# Engineering a nanobody against Arabidopsis FKBP17-3

The target is the FKBP-type domain of FKBP17-3, a chloroplast peptidyl-prolyl cis-trans isomerase from Arabidopsis thaliana.

Target sequence: GYLVVFDVKGQVHGTEQVFVDTFGGKGKSLAMVMDSRPYSKGLCQGIEHVLRSMKAGGKRRVIIPPSLGFGDRNVEFGQGLEIPPSATLDYIIEVDTVY

The site combines largely hydrophobic strands with loops carrying many polar and charged side chains. The binder is a 123-residue nanobody, with three binding loops, CDR1 to CDR3, mounted on a framework.

Starting binder sequence: EVQLVESGGGLVKPGGSLRLSCAASGFTSSIEIMAWFRQAPGKEREFVSAISWSGSATYADSVKGRFTISRDNAKNSLYLQMNSLRAEDTAVYYCAAQLDVYGGRAARAFNVWGQGTLVTVSS

Numbering is sequential along each chain and follows no antibody scheme. The target's strands present Leu3, Leu30, Ala31 and Val33, while its loops include Gly1, Tyr2, Ser29, Ser36 and Arg37. All structures and outcomes here are computed, and none is measured in an experiment. Each trial makes one or more swaps in the running best, initially the starting binder, and is compared with it.

1. Thr58Asn in CDR2 is paired with Ala109Ser in CDR3. Thr58 rests against target Tyr2 and Leu3 and hydrogen-bonds to the Tyr2 backbone, while Ala109 shares a backbone hydrogen bond with target Ser29. The variant ranks lower and is set aside. It cannot be placed reliably on the target, so its contacts are unknown and neither swap can be singled out.

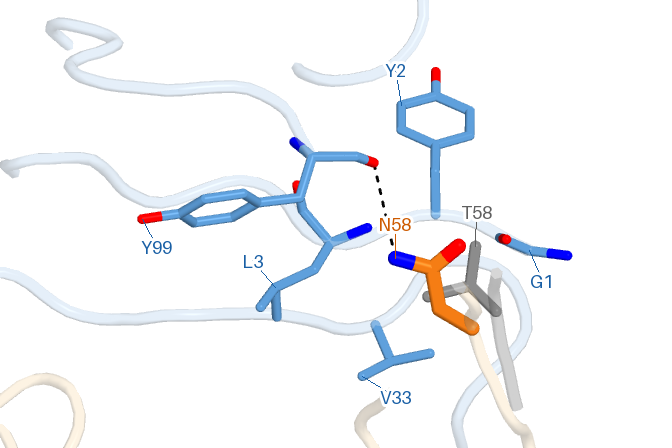
Thr58Asn is shown with the old side chain in gray, the new one in orange, and target Gly1, Tyr2, Leu3, Val33 and Tyr99 in blue. Only one of the repeated predictions is pictured each time, with dashes for its possible hydrogen bonds; the description keeps to bonds found in a majority of the models.

2. Glu32Thr shortens and neutralizes a CDR1 residue that only grazes target Ser40. Predicted binding is about the same, and Glu32 stays. Threonine makes the same glancing contact, suggesting that the charge contributes little in this design.

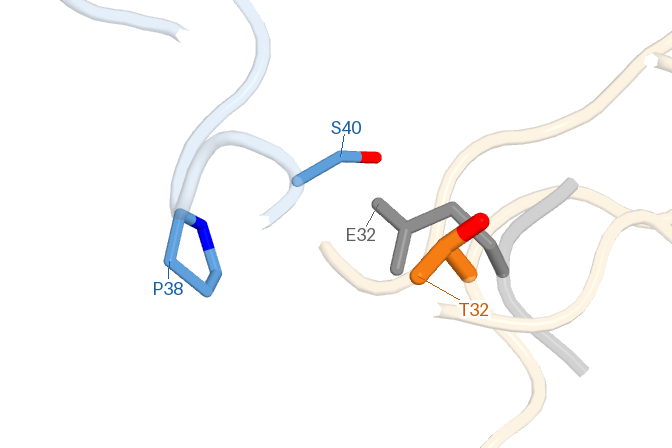
Glu32Thr is shown with target Pro38 and Ser40.

3. Ile33Trp and Arg105Phe introduce aromatic rings into CDR1 and CDR3. Ile33 lies against target Ala31, Met32 and Val33, whereas Arg105 skims a patch including target Phe19, Gln79 and Leu81. The result is a poorer predicted binder and is dropped. No dependable pose emerges. Tryptophan may be too bulky for the strand surface, but its effect is not isolated.

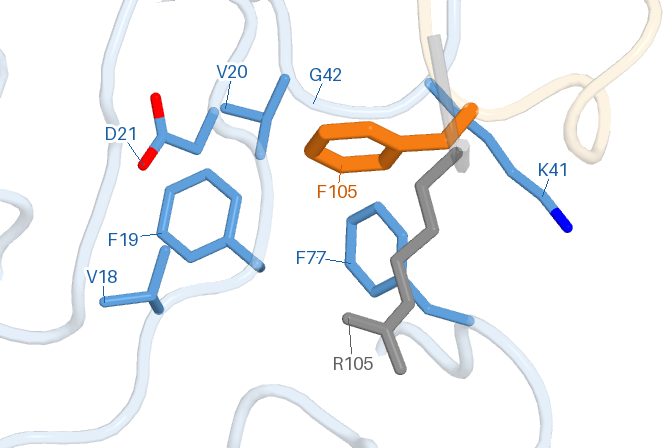
Arg105Phe is overlaid on the earlier pose, near target Val18, Phe19, Val20, Lys41 and Phe77.

4. Ile33Ser puts a small polar residue in place of the isoleucine covering target Ala31, Met32 and Val33. The swap is expected to reduce affinity, so Ile33 stays. The variant's placement is uncertain, but a likely explanation is that serine cannot replace the lost hydrophobic surface.

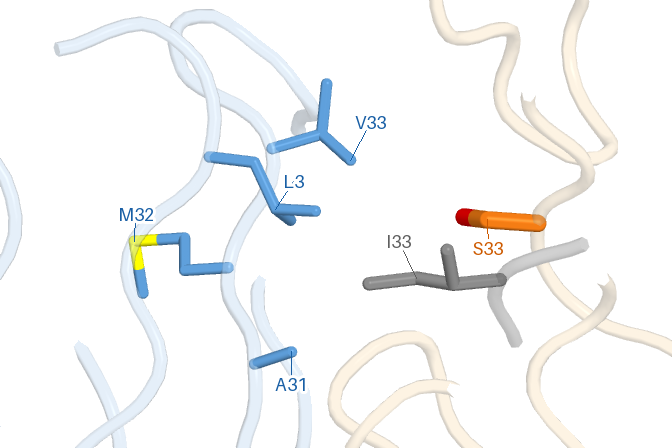
Ile33Ser is shown with target Leu3, Ala31, Met32 and Val33.

5. Ser52Lys and Thr58Phe in CDR2 accompany Gln98Tyr in CDR3. Ser52 lightly touches target Val33 and Ser36, Thr58 meets target Tyr2 and Leu3, and Gln98 rests on target Ala31. The variant is predicted to bind more weakly and is discarded. It has no reliable pose. All three swaps add bulk at the interface, so crowding is plausible, though its source is unclear.

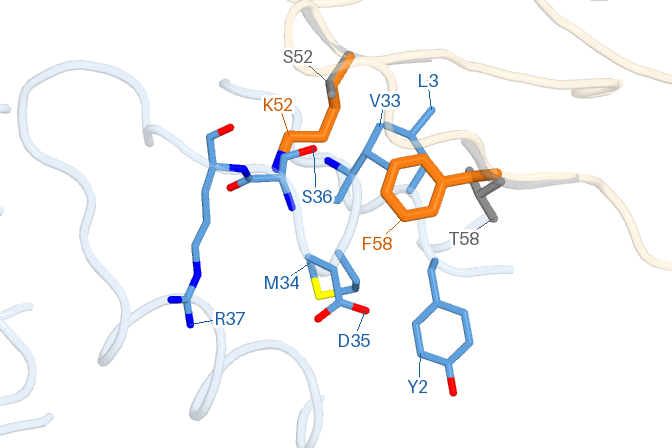
Thr58Phe and Ser52Lys are overlaid on the earlier pose, with target Tyr2, Leu3 and Val33 through Arg37.

6. Ala106Gly, Arg108Ser and Ala109Gly trim CDR3. Ala106 grazes target Val20, Thr22 and Leu30, Arg108 leans on target Lys28, and Ala109 bonds to the backbone of target Ser29. The ranking is essentially unchanged, and the swaps are not kept. Gly106 and Ser108 make no lasting contact, and Gly109 only brushes Ser29, while binder Ser54 gains a hydrogen bond to target Ser36. Either the lost contacts matter little or the gain offsets them.

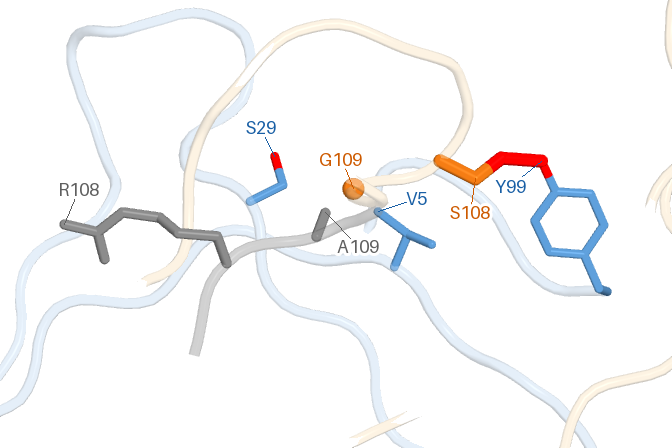
Arg108Ser and Ala109Gly are shown with target Val5, Ser29 and Tyr99, the old binder overlaid on the new pose.

7. Thr58Ala shrinks the side chain lying against target Tyr2 and Leu3, where threonine also hydrogen-bonds to the Tyr2 backbone. The variant is expected to be a stronger binder and becomes the running best. Alanine loses the bond but stays against both residues. Elsewhere, binder Glu32 gains a hydrogen bond to target Ser40, and binder Val101 settles on target Leu30. The smaller residue may let the surfaces fit better. An interface hydrogen bond need not be a net gain, since its partners must first give up water.

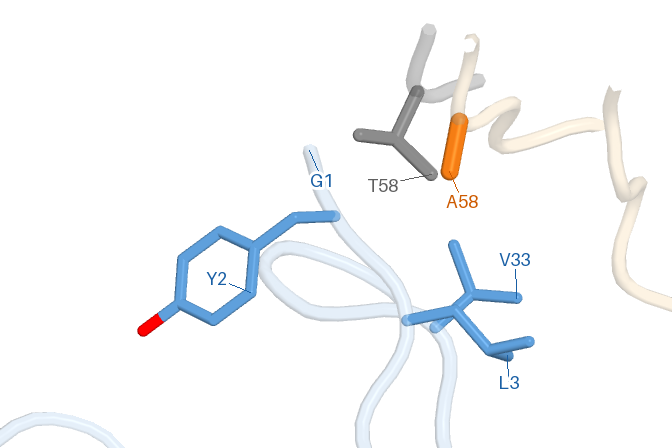
Thr58Ala is shown with target Gly1, Tyr2, Leu3 and Val33.

8. Ala57Asp and Ala106Glu add negative charge to CDR2 and CDR3. Both alanines make only marginal contact, Ala57 with target Gly1 and Val33, and Ala106 with target Asp21, Thr22 and Lys28. Expected affinity hardly changes, so the running best stands. Asp57 forms a backbone hydrogen bond with Gly1, Glu106 finds no steady partner, and binder Val101 leaves target Leu30. Neither new charge appears to be put to use.

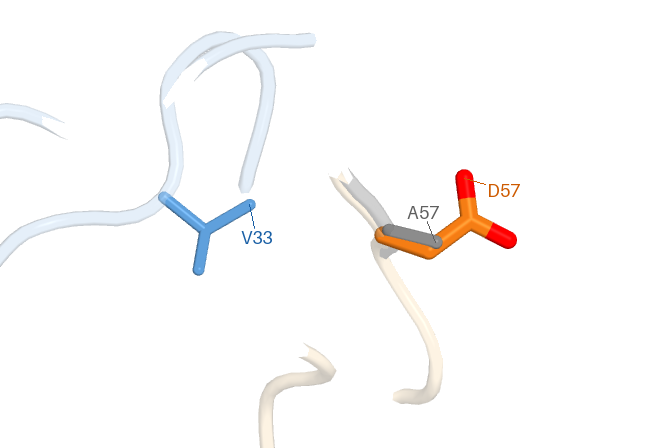
Ala57Asp is shown with target Val33.

9. Ser56Thr in CDR2 joins Val101Asp and Ala107His in CDR3. Ser56 sits against target Ser36 and Val101 against target Leu30, while Ala107 skims target Gly27 through Ser29. The variant ranks higher, and all three swaps are carried forward. In a shifted pose, Thr56 reaches target Val33 as well as Ser36, and binder Ser54 gains a hydrogen bond to that serine. Asp101 has no stable contact, and His107 only grazes Ser29. Binder Glu32 loses its bond to target Ser40, and binder Gln98 loses its hold on target Ala31. Threonine's extra methyl group plausibly suits the valine, but the credit belongs to the combination.

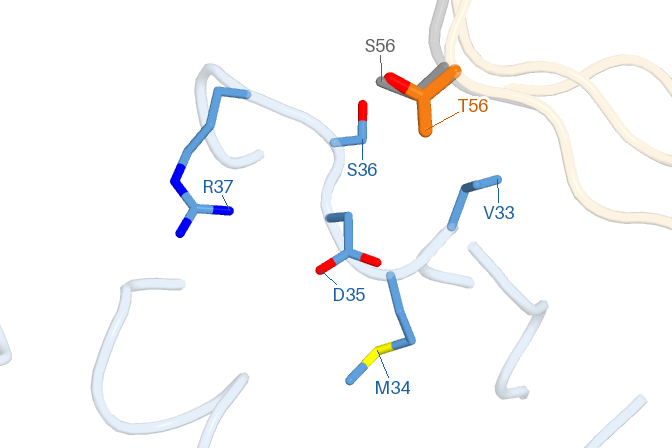
Ser56Thr is shown with target Val33, Met34, Asp35, Ser36 and Arg37.

10. Ile33Phe, Ser54Glu and Arg105Phe alter all three loops. Ile33 covers target Ala31 and Val33, Ser54 hydrogen-bonds to target Ser36 and the Arg37 backbone, and Arg105 has no steady partner. The variant is expected to be a weaker binder and is dropped. Yet Phe105 makes broad contact, including target Phe19, Leu30 and Phe77, with backbone bonds to target Lys41 and Gly42. Phe33 lies on target Met32 and Val33, and Glu54 keeps the Arg37 bond but loses the one to Ser36. As the pose shifts, binder Ala50 leaves target Leu3, and binder Ser52 loses its contacts with Val33 and Ser36. The losses in CDR2 may outweigh the new surface covered by CDR3.

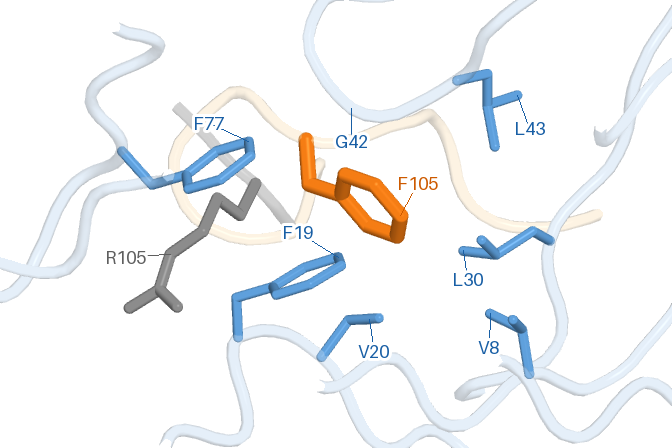
Arg105Phe is shown with target Phe19, Val20, Leu30, Leu43 and Phe77, the old binder overlaid on the new pose.

11. Ala50Lys replaces a CDR2 methyl group resting on target Leu3 with a long, charged chain. The variant is predicted to bind far more weakly, and Ala50 stays. No trustworthy pose is found. Lysine probably lacks room here, and burying its charge against leucine would be costly.

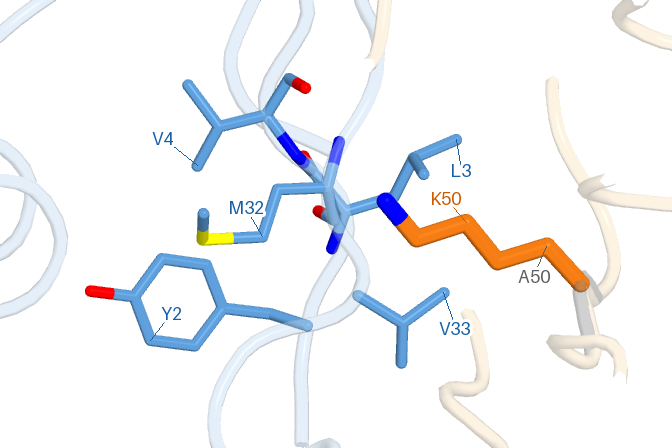
Ala50Lys is overlaid on the earlier pose, with target Tyr2, Leu3, Val4, Met32 and Val33.

12. Ala57Ile enlarges a residue whose backbone now hydrogen-bonds to that of target Gly1. The variant ranks lower and is not kept. The bond survives, but the pose moves. Binder Trp53 meets target Pro38 and binder Gln98 regains target Ala31, while binder Phe37 and Ala50 lose target Tyr99 and Leu3, respectively. The branched side chain may act indirectly, by changing how CDR2 sits.

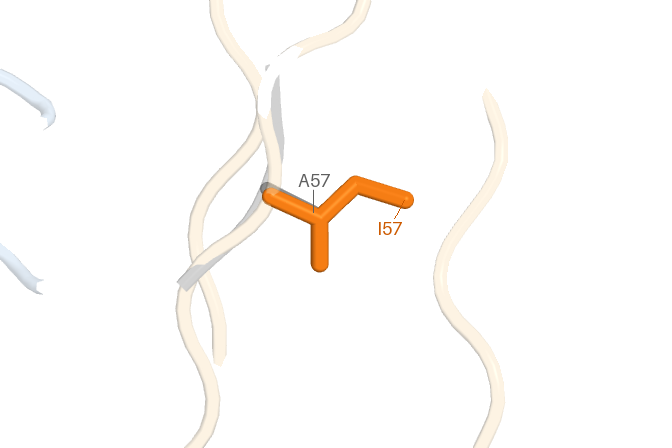
Ala57Ile is shown with no target residue near enough to be drawn.

13. Ala58Thr restores the starting residue where alanine now rests on target Tyr2. The swap is expected to reduce affinity, so Ala58 stays. Threonine keeps that contact and hydrogen-bonds to the backbone of target Gly1, and binder Gln98 again meets target Ala31. However, binder Ala50 loses target Leu3. As in trial 7, the fit allowed by a small residue seems worth more than the extra bond.

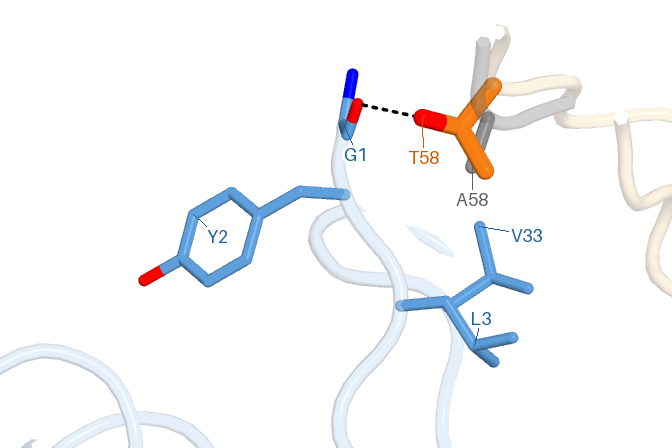
Ala58Thr is shown with target Gly1, Tyr2, Leu3 and Val33.

14. Ala57Pro is combined with Tyr102Leu in CDR3. Ala57 makes the backbone bond to target Gly1, while Tyr102 has no persistent contact. The result is a better predicted binder and becomes the running best. Pro57 retains the bond, and Leu102 lies against target Lys41. Binder Glu32 and Gln98 recover their hydrogen bonds to target Ser40 and Ala31, respectively, although framework Phe37 leaves target Tyr99. Proline may steady CDR2, and leucine may suit the hydrocarbon stem of lysine, but their contributions cannot be separated.

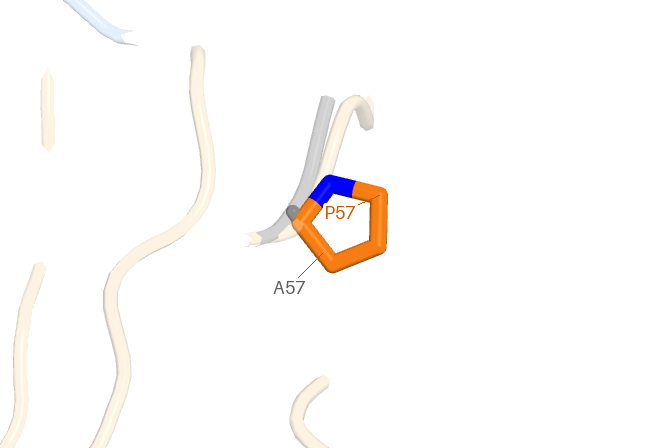
Ala57Pro is shown without target residues, as none lies close enough.

15. Gly103Tyr adds an aromatic side chain where CDR3 only brushes target Phe77 and Gln79. The variant is predicted to bind more tightly and becomes the running best. Tyr103 rests against Gln79. Its ring probably extends the interface over a loop that glycine could scarcely reach.

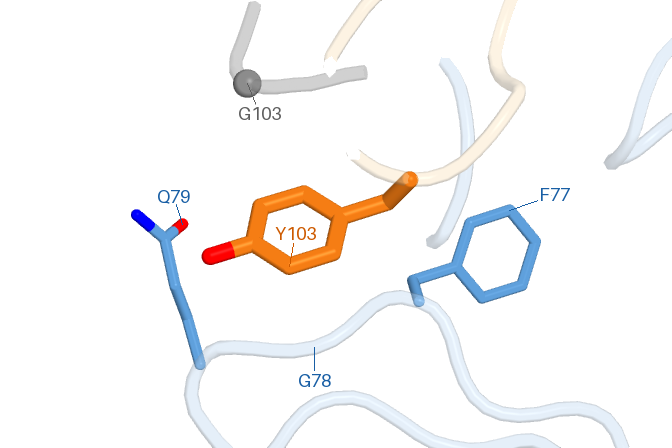
Gly103Tyr is shown with target Phe77, Gly78 and Gln79, the old binder overlaid on the new pose.

16. Pro57Ala, Gln98Glu and Arg105Ser are made together. Pro57 bonds to target Gly1, Gln98 lies on target Leu30 and Ala31 and bonds to the latter's backbone, and Arg105 now rests on target Phe77. The variant ranks far lower and is discarded. Both hydrogen bonds persist, and Glu98 forms a salt bridge with target Lys41, but it no longer fits closely against the strand, and Ser105 has no steady contact. Binder Thr56 also loses a hydrogen bond to target Ser36, while it and binder Ile33 and Leu102 pick up other contacts. Lost packing and the cost of partly burying a charge may explain the drop, though no swap is isolated.

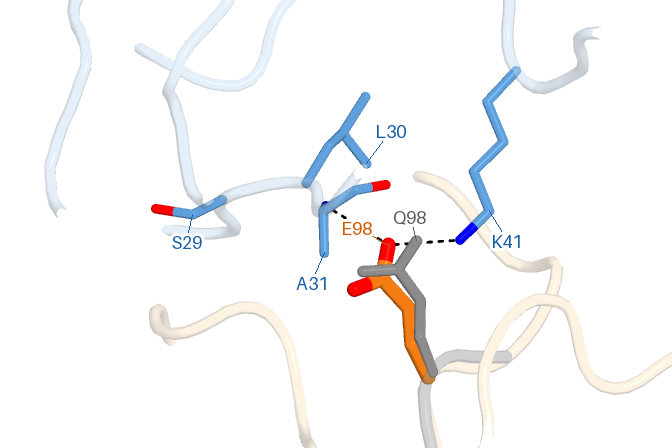
Gln98Glu is shown with target Ser29, Leu30, Ala31 and Lys41.

The overall best is the design from trial 15, which is expected to be a far stronger binder than the starting nanobody. It carries Ser56Thr, Ala57Pro, Thr58Ala, Val101Asp, Tyr102Leu, Gly103Tyr and Ala107His, and its interface is predicted with confidence.

Final binder sequence: EVQLVESGGGLVKPGGSLRLSCAASGFTSSIEIMAWFRQAPGKEREFVSAISWSGTPAYADSVKGRFTISRDNAKNSLYLQMNSLRAEDTAVYYCAAQLDDLYGRAHRAFNVWGQGTLVTVSS

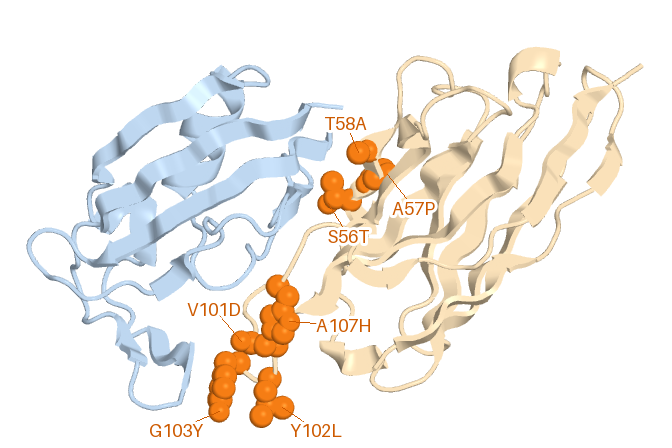
The whole final complex is shown with the target in pale blue, the binder in pale orange, and side chains that differ from the start as orange spheres.

The predictions favor a close, nonpolar fit over the target's strands and the start of its chain. On the binder, this means small residues at Ala50 and Ala58, against target Leu3 and Tyr2, and a medium-sized hydrophobic one at Ile33, over target Ala31 and Val33. Binder Phe47 and Phe110 also cover Leu3, although neither is varied. Beside this core, the small hydroxyl side chains of binder Ser52, Ser54 and Thr56 suit the loop around target Ser36. Binder position 57 holds target Gly1 through its backbone and accommodates proline.

In CDR3, the predictions favor an aromatic Tyr103 against target Gln79. With less certainty, they favor keeping neutral Gln98 on target Leu30 and Ala31, and long Arg105 on target Phe77. Binder Arg108 and Ala109 add backbone bonds to target Ser29, though both tolerate change in the starting design. Of the retained swaps, only Thr58Ala and Gly103Tyr are tested alone.

The clearest choices to avoid in the binder are lysine at 50, serine at 33, isoleucine at 57 and threonine at 58. Aromatic residues at 33, 58, 98 and 105, and glutamate at 54 or 98, appear only in combinations that rank lower. A new hydrogen bond, salt bridge or hydrophobic patch does not ensure higher predicted affinity, and every variant seen to lose the contact between binder Ala50 and target Leu3 ranks lower despite gains elsewhere.